Client: The target is a KTSC domain-containing protein from a Flavobacteriia bacterium.

Target sequence: MRLLLEIPHSKYKIQWFHYNNKYILKIELGTFEQIFKIDETEITQIDELSSMVNGLFLDHCLNRFIQMRTDWNNIIQNK

Starting minibinder: SMPNRLDSMIHKAFLIALGRGDRDGLRIVKKTAQKIIDFLERELKKKMSKKERRDYKFAVTQLKDTKAIIEVILSR

Modelled complex:
């Protein structure tokens, strides 16, 4: 897995990787991460990778992290 | 265990403040979480059983995750 670029963000660690003919987006917050994959043939210019990670997408990532944290807490409390 | 109870208390407070849209409440939860983290990390420097150490470290991780989420919310 090869690191292509890291997108600066004040709170998230946001990285694009190249692996197995795919571009892989990883968004990390604490012990959670979200991973998205796209076939490399869907991307014609590398600059598209940065522009795809926009504010609306990241707002939805936050809602998913909140739900992930809540669900994980429920599992931990019931173990 | 005491660390697990402290974490549970913070998580409940977080959900209440989140559900109300209470940004001042979220700031309070973040600060309280940090105070608890500081306390637990100080205790981790002392001798304790393997089970106690595991419980303390786990609670610190959970509290840090909640704090990180609050920081994103407050940055918006």
């Amino acid at each position: 897995m090869r690191l292509l670029l890291e997108i600066p963000h004040s709170k998230y660690k946001i990285q694009w990787f190249h692996y197995n003919n795919k571009y892989i987006l990883k968004i990390e917050l604490g012990t959670f991460e979200q991973i998205f994959k796209i076939d490399e043939t869907e991307i014609t210019q590398i600059d598209e990778l940065s522009s795809m990670v926009n504010g609306l997408f990241l707002d939805h990532c936050l809602n998913r992290f909140i739900q992930m944290r809540t669900d994980w807490n429920n599992i931990i409390q019931n173990k | 265990s005491m660390p697990n109870r402290l974490d549970s208390m913070i998580h409940k407070a977080f959900l209440i403040a989140l559900g109300r849209g209470d940004r001042d409440g979220l700031r309070i939860v973040k600060k309280t979480a940090q105070k608890i983290i500081d306390f637990l990390e100080r205790e981790l420097k002392k001798k304790m059983s393997k089970k106690e150490r595991r419980d303390y470290k786990f609670a610190v991780t959970q509290l840090k995750d909640t704090k990180a989420i609050i920081e994103v919310i407050l940055s918006r």

Consultant: All structures and binding effects here are computed estimates, and none has been tested experimentally.

Client: What does D7N do in the binder's first helix?

Consultant: It is predicted to be neutral. The binder's Asp7 forms a salt bridge with the target's Arg69, whereas Asn7 hydrogen bonds to the target's Arg69 and Asn73. Trading a charge pair for neutral hydrogen bonds seems to come out even, so the parent sequence stays.

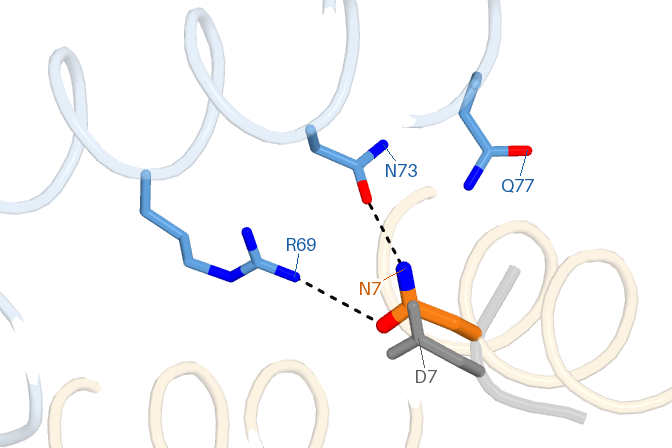
D7N near the target's Arg69, Asn73 and Gln77, with the old side chain gray, the new one orange and target residues blue. Dashes in these pictures mark polar contacts in a single prediction; only those that persist from model to model count as bonds in the text.

Client: And S8R, one residue along?

Consultant: Computed binding is about the same. The binder's Ser8 only grazes the target's Gln77, while the longer Arg8 lies against it and makes a hydrogen bond. The cost of ordering a flexible side chain may offset that contact. Ser8 is kept.

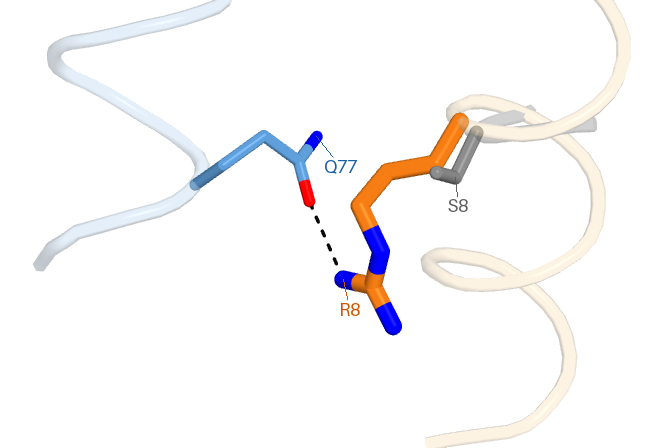
S8R beside the target's Gln77.

Client: How does F58L fare, in the third helix?

Consultant: Predicted affinity is higher, and this candidate becomes the parent sequence. Both Phe58 and Leu58 pack against the target's Ile76, so the hydrophobic contact survives with a smaller side chain. The binder's Asn4 also gains a hydrogen bond to the target's Gln77. An aliphatic group may fit against Ile76 more comfortably than a rigid ring, letting the nearby helix settle.

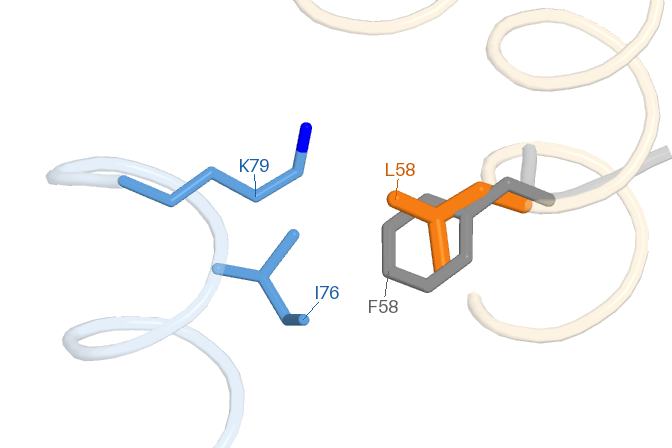
F58L with the target's Ile76 and Lys79.

Client: With Leu58 in place, what about S8H?

Consultant: The calculation shows no real preference. Where the binder's Ser8 hardly meets the target's Gln77, His8 rests against it and hydrogen bonds to the target's Asn73. As with arginine, added polar contact brings no predicted gain, perhaps because water serves these groups just as well. Serine stays.

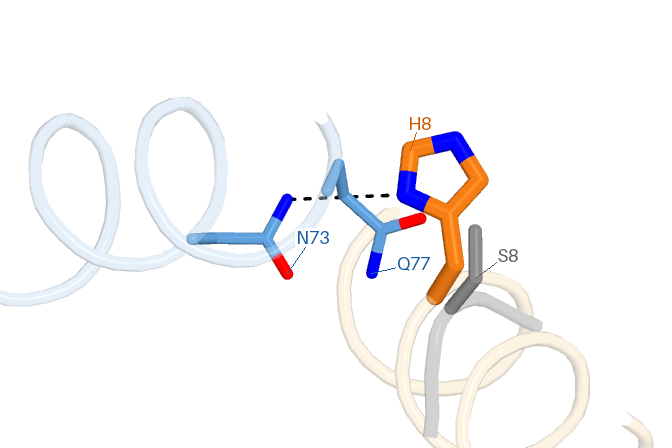
S8H with the target's Asn73 and Gln77.

Client: What happens with L18I, further along the first helix?

Consultant: Predicted affinity is essentially unchanged. The binder's Leu18 packs against the target's Ile66, while Ile18, which branches closer to the backbone, only brushes it. That suggests close packing from this position is not critical. The parent sequence keeps leucine.

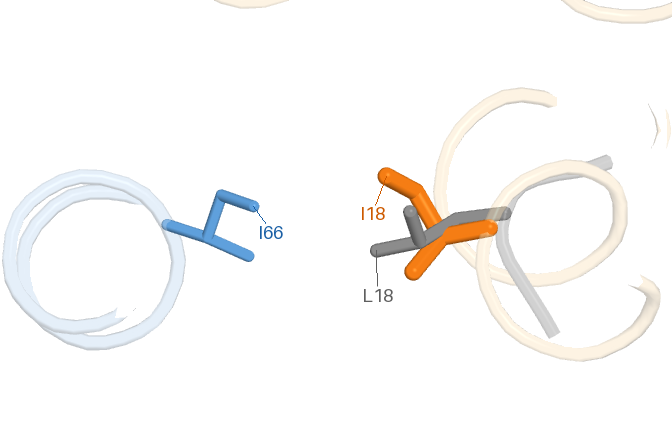
L18I next to the target's Ile66.

Client: What is the effect of I69T in the third helix?

Consultant: It is predicted to destabilize the complex greatly, and is dropped. The binder's Ile69 packs against the target's Ile66 and Arg69, but Thr69 only skims the target's Leu29 and Ile66. Elsewhere, the binder's Asp7 gains a hydrogen bond to target Asn73 and its Asp65 meets target Arg69, while its His11 loses contact with target Thr70. Threonine probably underfills a hydrophobic site and puts a hydroxyl where it has no good partner.

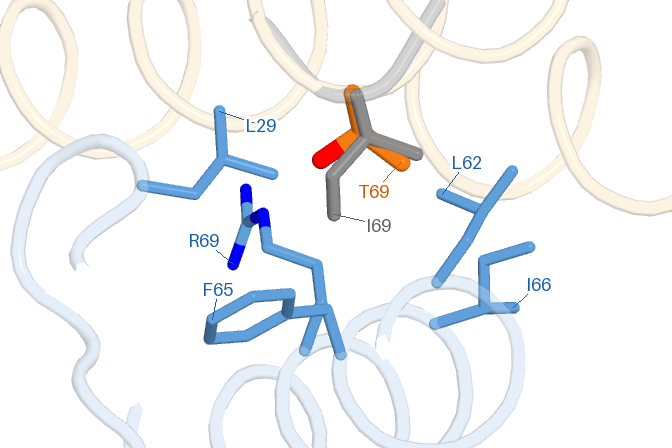
I69T among the target's Leu29, Leu62, Phe65, Ile66 and Arg69.

Client: Does L15I, in the first helix, make a difference?

Consultant: Computed binding barely moves. Leu15 and Ile15 each make only glancing contact with the target's Thr70, so changing the branching has little to act on. Leu15 remains.

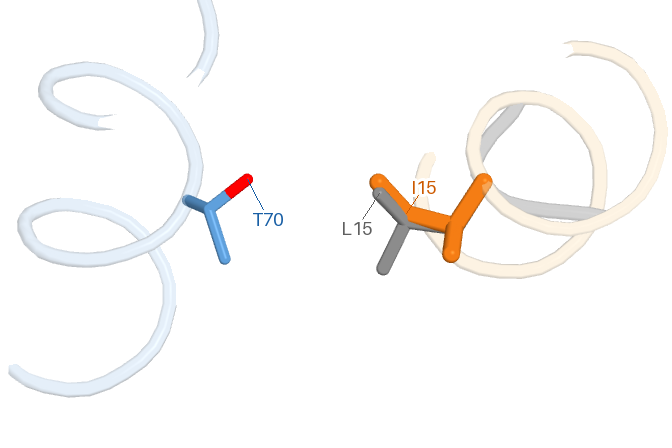
L15I near the target's Thr70.

Client: How about V72I in the third helix?

Consultant: It is strongly disfavored by the calculation, so valine stays. The binder's Val72 nestles among the target's Lys11, Tyr12, Leu29 and Leu62, and Ile72 touches the same residues. However, the binder's Ile73 loses its packing on target Leu62, while its Glu71 gains a salt bridge to target Lys11. A likely reading is that valine already fills the space, and an extra carbon shifts the helix out of its best fit.

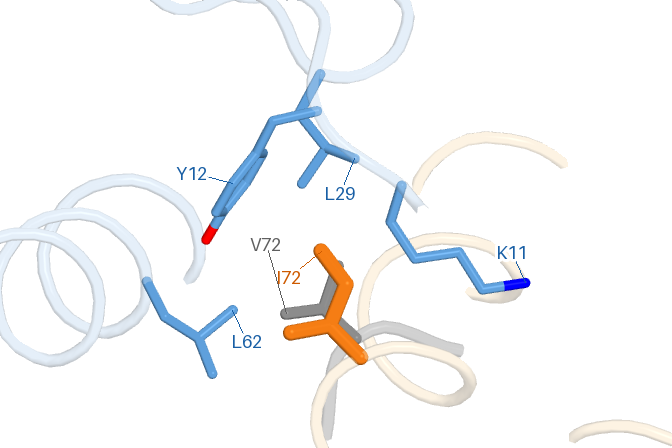
V72I among the target's Lys11, Tyr12, Leu29 and Leu62.

Client: Returning to the first helix, what does D7Q give?

Consultant: Predicted affinity is much higher, and this candidate is the new parent sequence. Position 7 gives up its salt bridge with the target's Arg69, and Gln7 hydrogen bonds to the target's Asn73. The binder's Gln62 exchanges a backbone hydrogen bond with Arg69 for one through its side chain, and the binder's Thr66 loses its bond to that arginine.

Asparagine also removes the charge and reaches Asn73, yet is predicted to be neutral in the earlier parent sequence. Glutamine's extra length may therefore be what counts, allowing a better geometry while Arg69 pairs with Gln62.

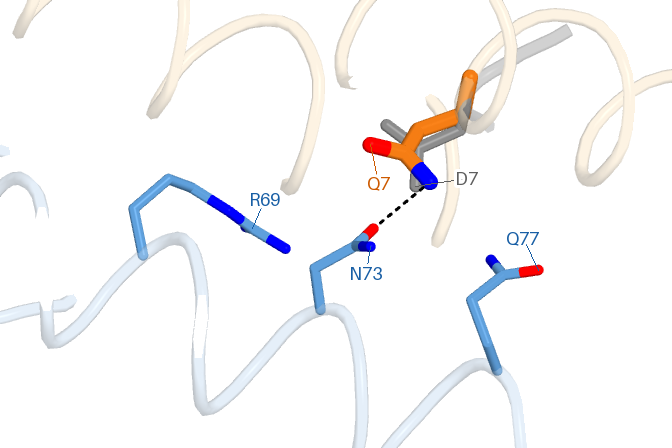
D7Q with the target's Arg69, Asn73 and Gln77.

Client: On that parent sequence, how does L58M compare?

Consultant: It is predicted to be neutral. Met58 packs against the target's Ile76 just as Leu58 does, which fits the idea that a medium-sized, nonaromatic hydrophobic side chain suits this spot. Leucine is carried forward.

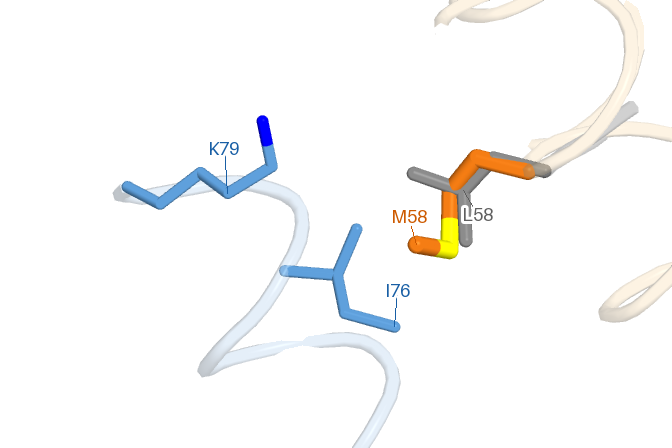
L58M with the target's Ile76 and Lys79.

Client: What about S75E, near the binder's C-terminus?

Consultant: Computed binding stays level. The binder's Ser75 scarcely reaches the target's Lys11, whereas Glu75 packs against it, forms a salt bridge with it and hydrogen bonds to the target's Ser10. The binder's Glu71 also pairs with Lys11, and its Ile69 picks up the target's Phe65. These contacts do not explain the flat result, though charge pairs on an exposed loop often contribute little. Ser75 is retained.

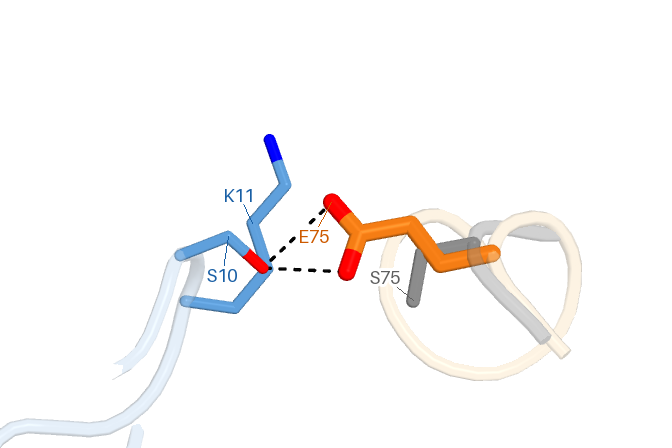
S75E beside the target's Ser10 and Lys11.

Client: And D65Y, in the middle of the third helix?

Consultant: The swap is predicted to be highly deleterious and is not kept. The binder's Asp65 hydrogen bonds to both the backbone and side chain of the target's Thr31, and packs against target Thr31 and Phe32. Tyr65 abandons those bonds, lying against the target's Leu29, Phe32, Phe65 and Arg69 and bonding to the backbone of that Phe65.

The binder's Gln62 loses its hold on target Arg69, and its Ile73 comes off target Leu62, although its Gln7 and Ser8 gain hydrogen bonds to target Arg69 and Asn73, respectively. The ring apparently removes a well-matched polar anchor and disturbs its neighbors.

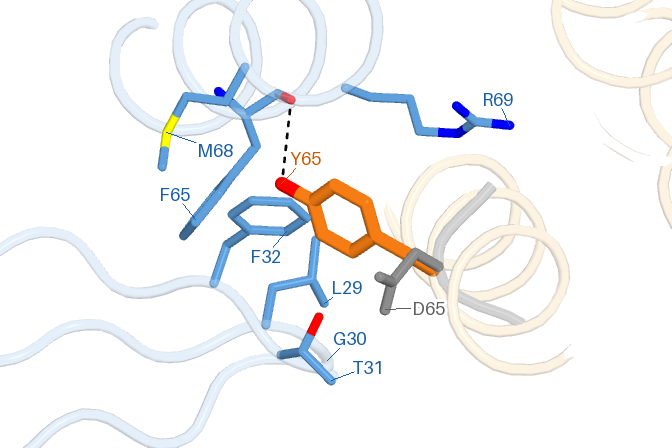
D65Y with the target's Leu29, Gly30, Thr31, Phe32, Phe65, Met68 and Arg69.

Client: What does the calculation make of I69W?

Consultant: Computed binding goes down sharply, so isoleucine stays. The binder's Ile69 sits against the target's Ile66 and Arg69, but this candidate cannot be placed reliably, leaving no tryptophan contacts to interpret. The ring is plausibly too large. Together with threonine, it suggests that the site needs both hydrophobic character and a close match in size.

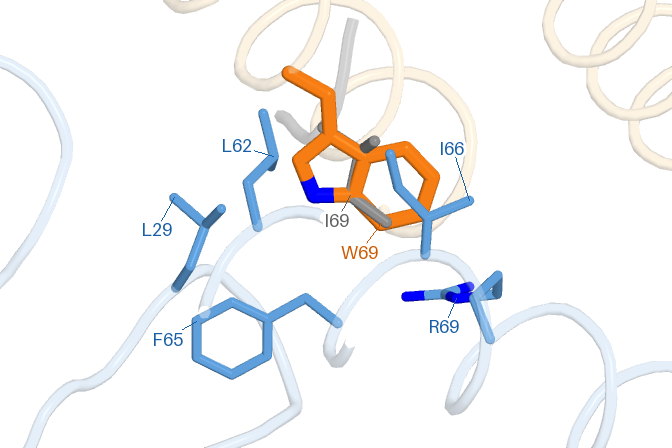
I69W with the target's Leu29, Leu62, Phe65, Ile66 and Arg69.

Client: How does T66V come out, in the same helix?

Consultant: Predicted affinity is lower, and the swap is set aside. The binder's Thr66 now has only slight contact with the target's Arg69, while Val66 packs against it. The binder's His11 gains a hydrogen bond to target Thr70 and its Asp65 a salt bridge to target Arg69, but its Ile73 loses contact with target Ile66. That lost packing may outweigh the gains, or a hydroxyl may suit the arginine's surroundings better than a methyl. The contacts do not settle it.

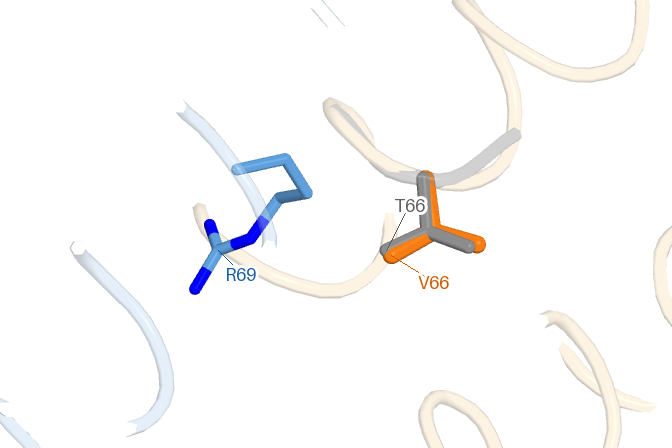
T66V beside the target's Arg69.

Client: What is the result for S75Q?

Consultant: It is neither favored nor disfavored by the calculation. Gln75 goes beyond serine's faint contact, packing on the target's Lys11 and hydrogen bonding to its Ser10, and the binder's Glu71 gains a salt bridge to Lys11. Charged or neutral, a longer side chain here seems to add little, so Ser75 stays.

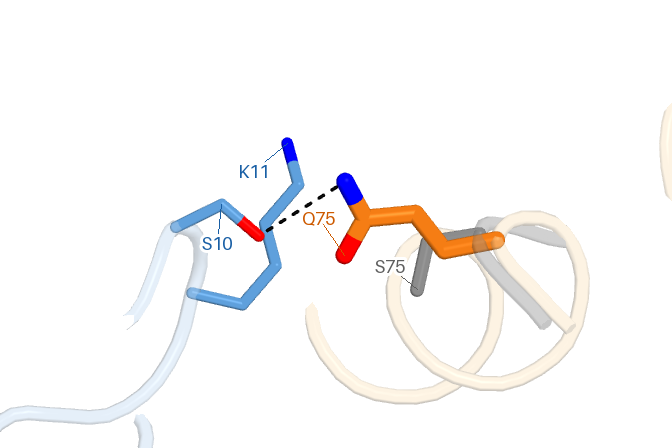
S75Q beside the target's Ser10 and Lys11.

Client: What about reversing a charge in the third helix with E71K?

Consultant: Predicted affinity holds steady. The binder's Glu71 packs against the target's Lys11, and so does Lys71. Lysines might be expected to repel, but their flexible tips can probably point apart into water. Glu71 is kept.

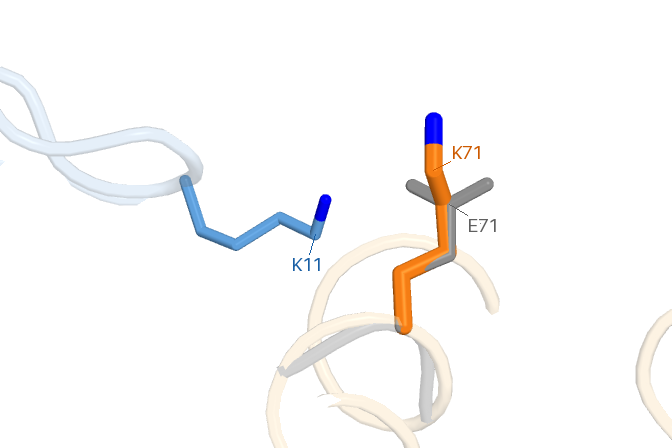
E71K next to the target's Lys11.

Client: And E71D?

Consultant: This candidate is predicted to be neutral as well. The shorter Asp71 keeps glutamate's packing against the target's Lys11, suggesting that neither length nor charge matters much here. The parent sequence is unchanged.

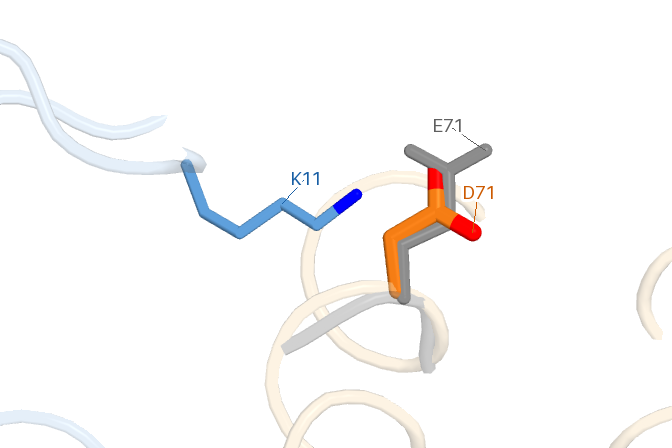
E71D next to the target's Lys11.

Client: Which design comes out best overall?

Consultant: The one carrying D7Q+F58L. Its predicted affinity is much higher than the starting design's, and its interface is modeled with confidence.

Final sequence: SMPNRLQSMIHKAFLIALGRGDRDGLRIVKKTAQKIIDFLERELKKKMSKKERRDYKLAVTQLKDTKAIIEVILSR

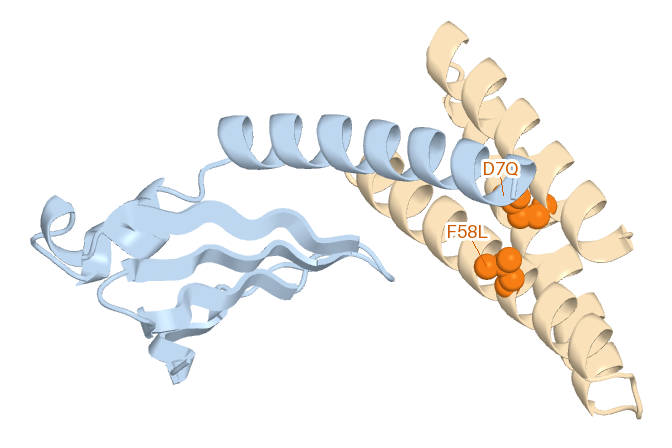
The final complex, with the target pale blue, the binder pale orange and the side chains changed by D7Q+F58L as orange spheres.

Client: So what does this target want from a binder?

Consultant: The predictions favor closely fitted aliphatic side chains on the binder's third helix: Ile69 against target Ile66 and Arg69, Val72 among target Lys11, Tyr12, Leu29 and Leu62, and leucine or methionine at 58 against target Ile76. The binder's Ile73 packs on target Leu62 and Ile66, and loses packing in several disfavored candidates.

Among polar residues, they favor Asp65 bonded to target Thr31, Gln7 reaching target Asn73, and threonine over valine at 66. The binder's Gln62 bonds to target Arg69, its His11 rests on the same target helix, and its Arg76 pairs with target Asp59, though these positions are never varied.

Binder positions 8, 15, 18, 71 and 75 tolerate the swaps tried, with no predicted reward for extra polar contacts. The calculations argue against added bulk at binder positions 65, 69 and 72, and against a smaller, polar side chain at 69.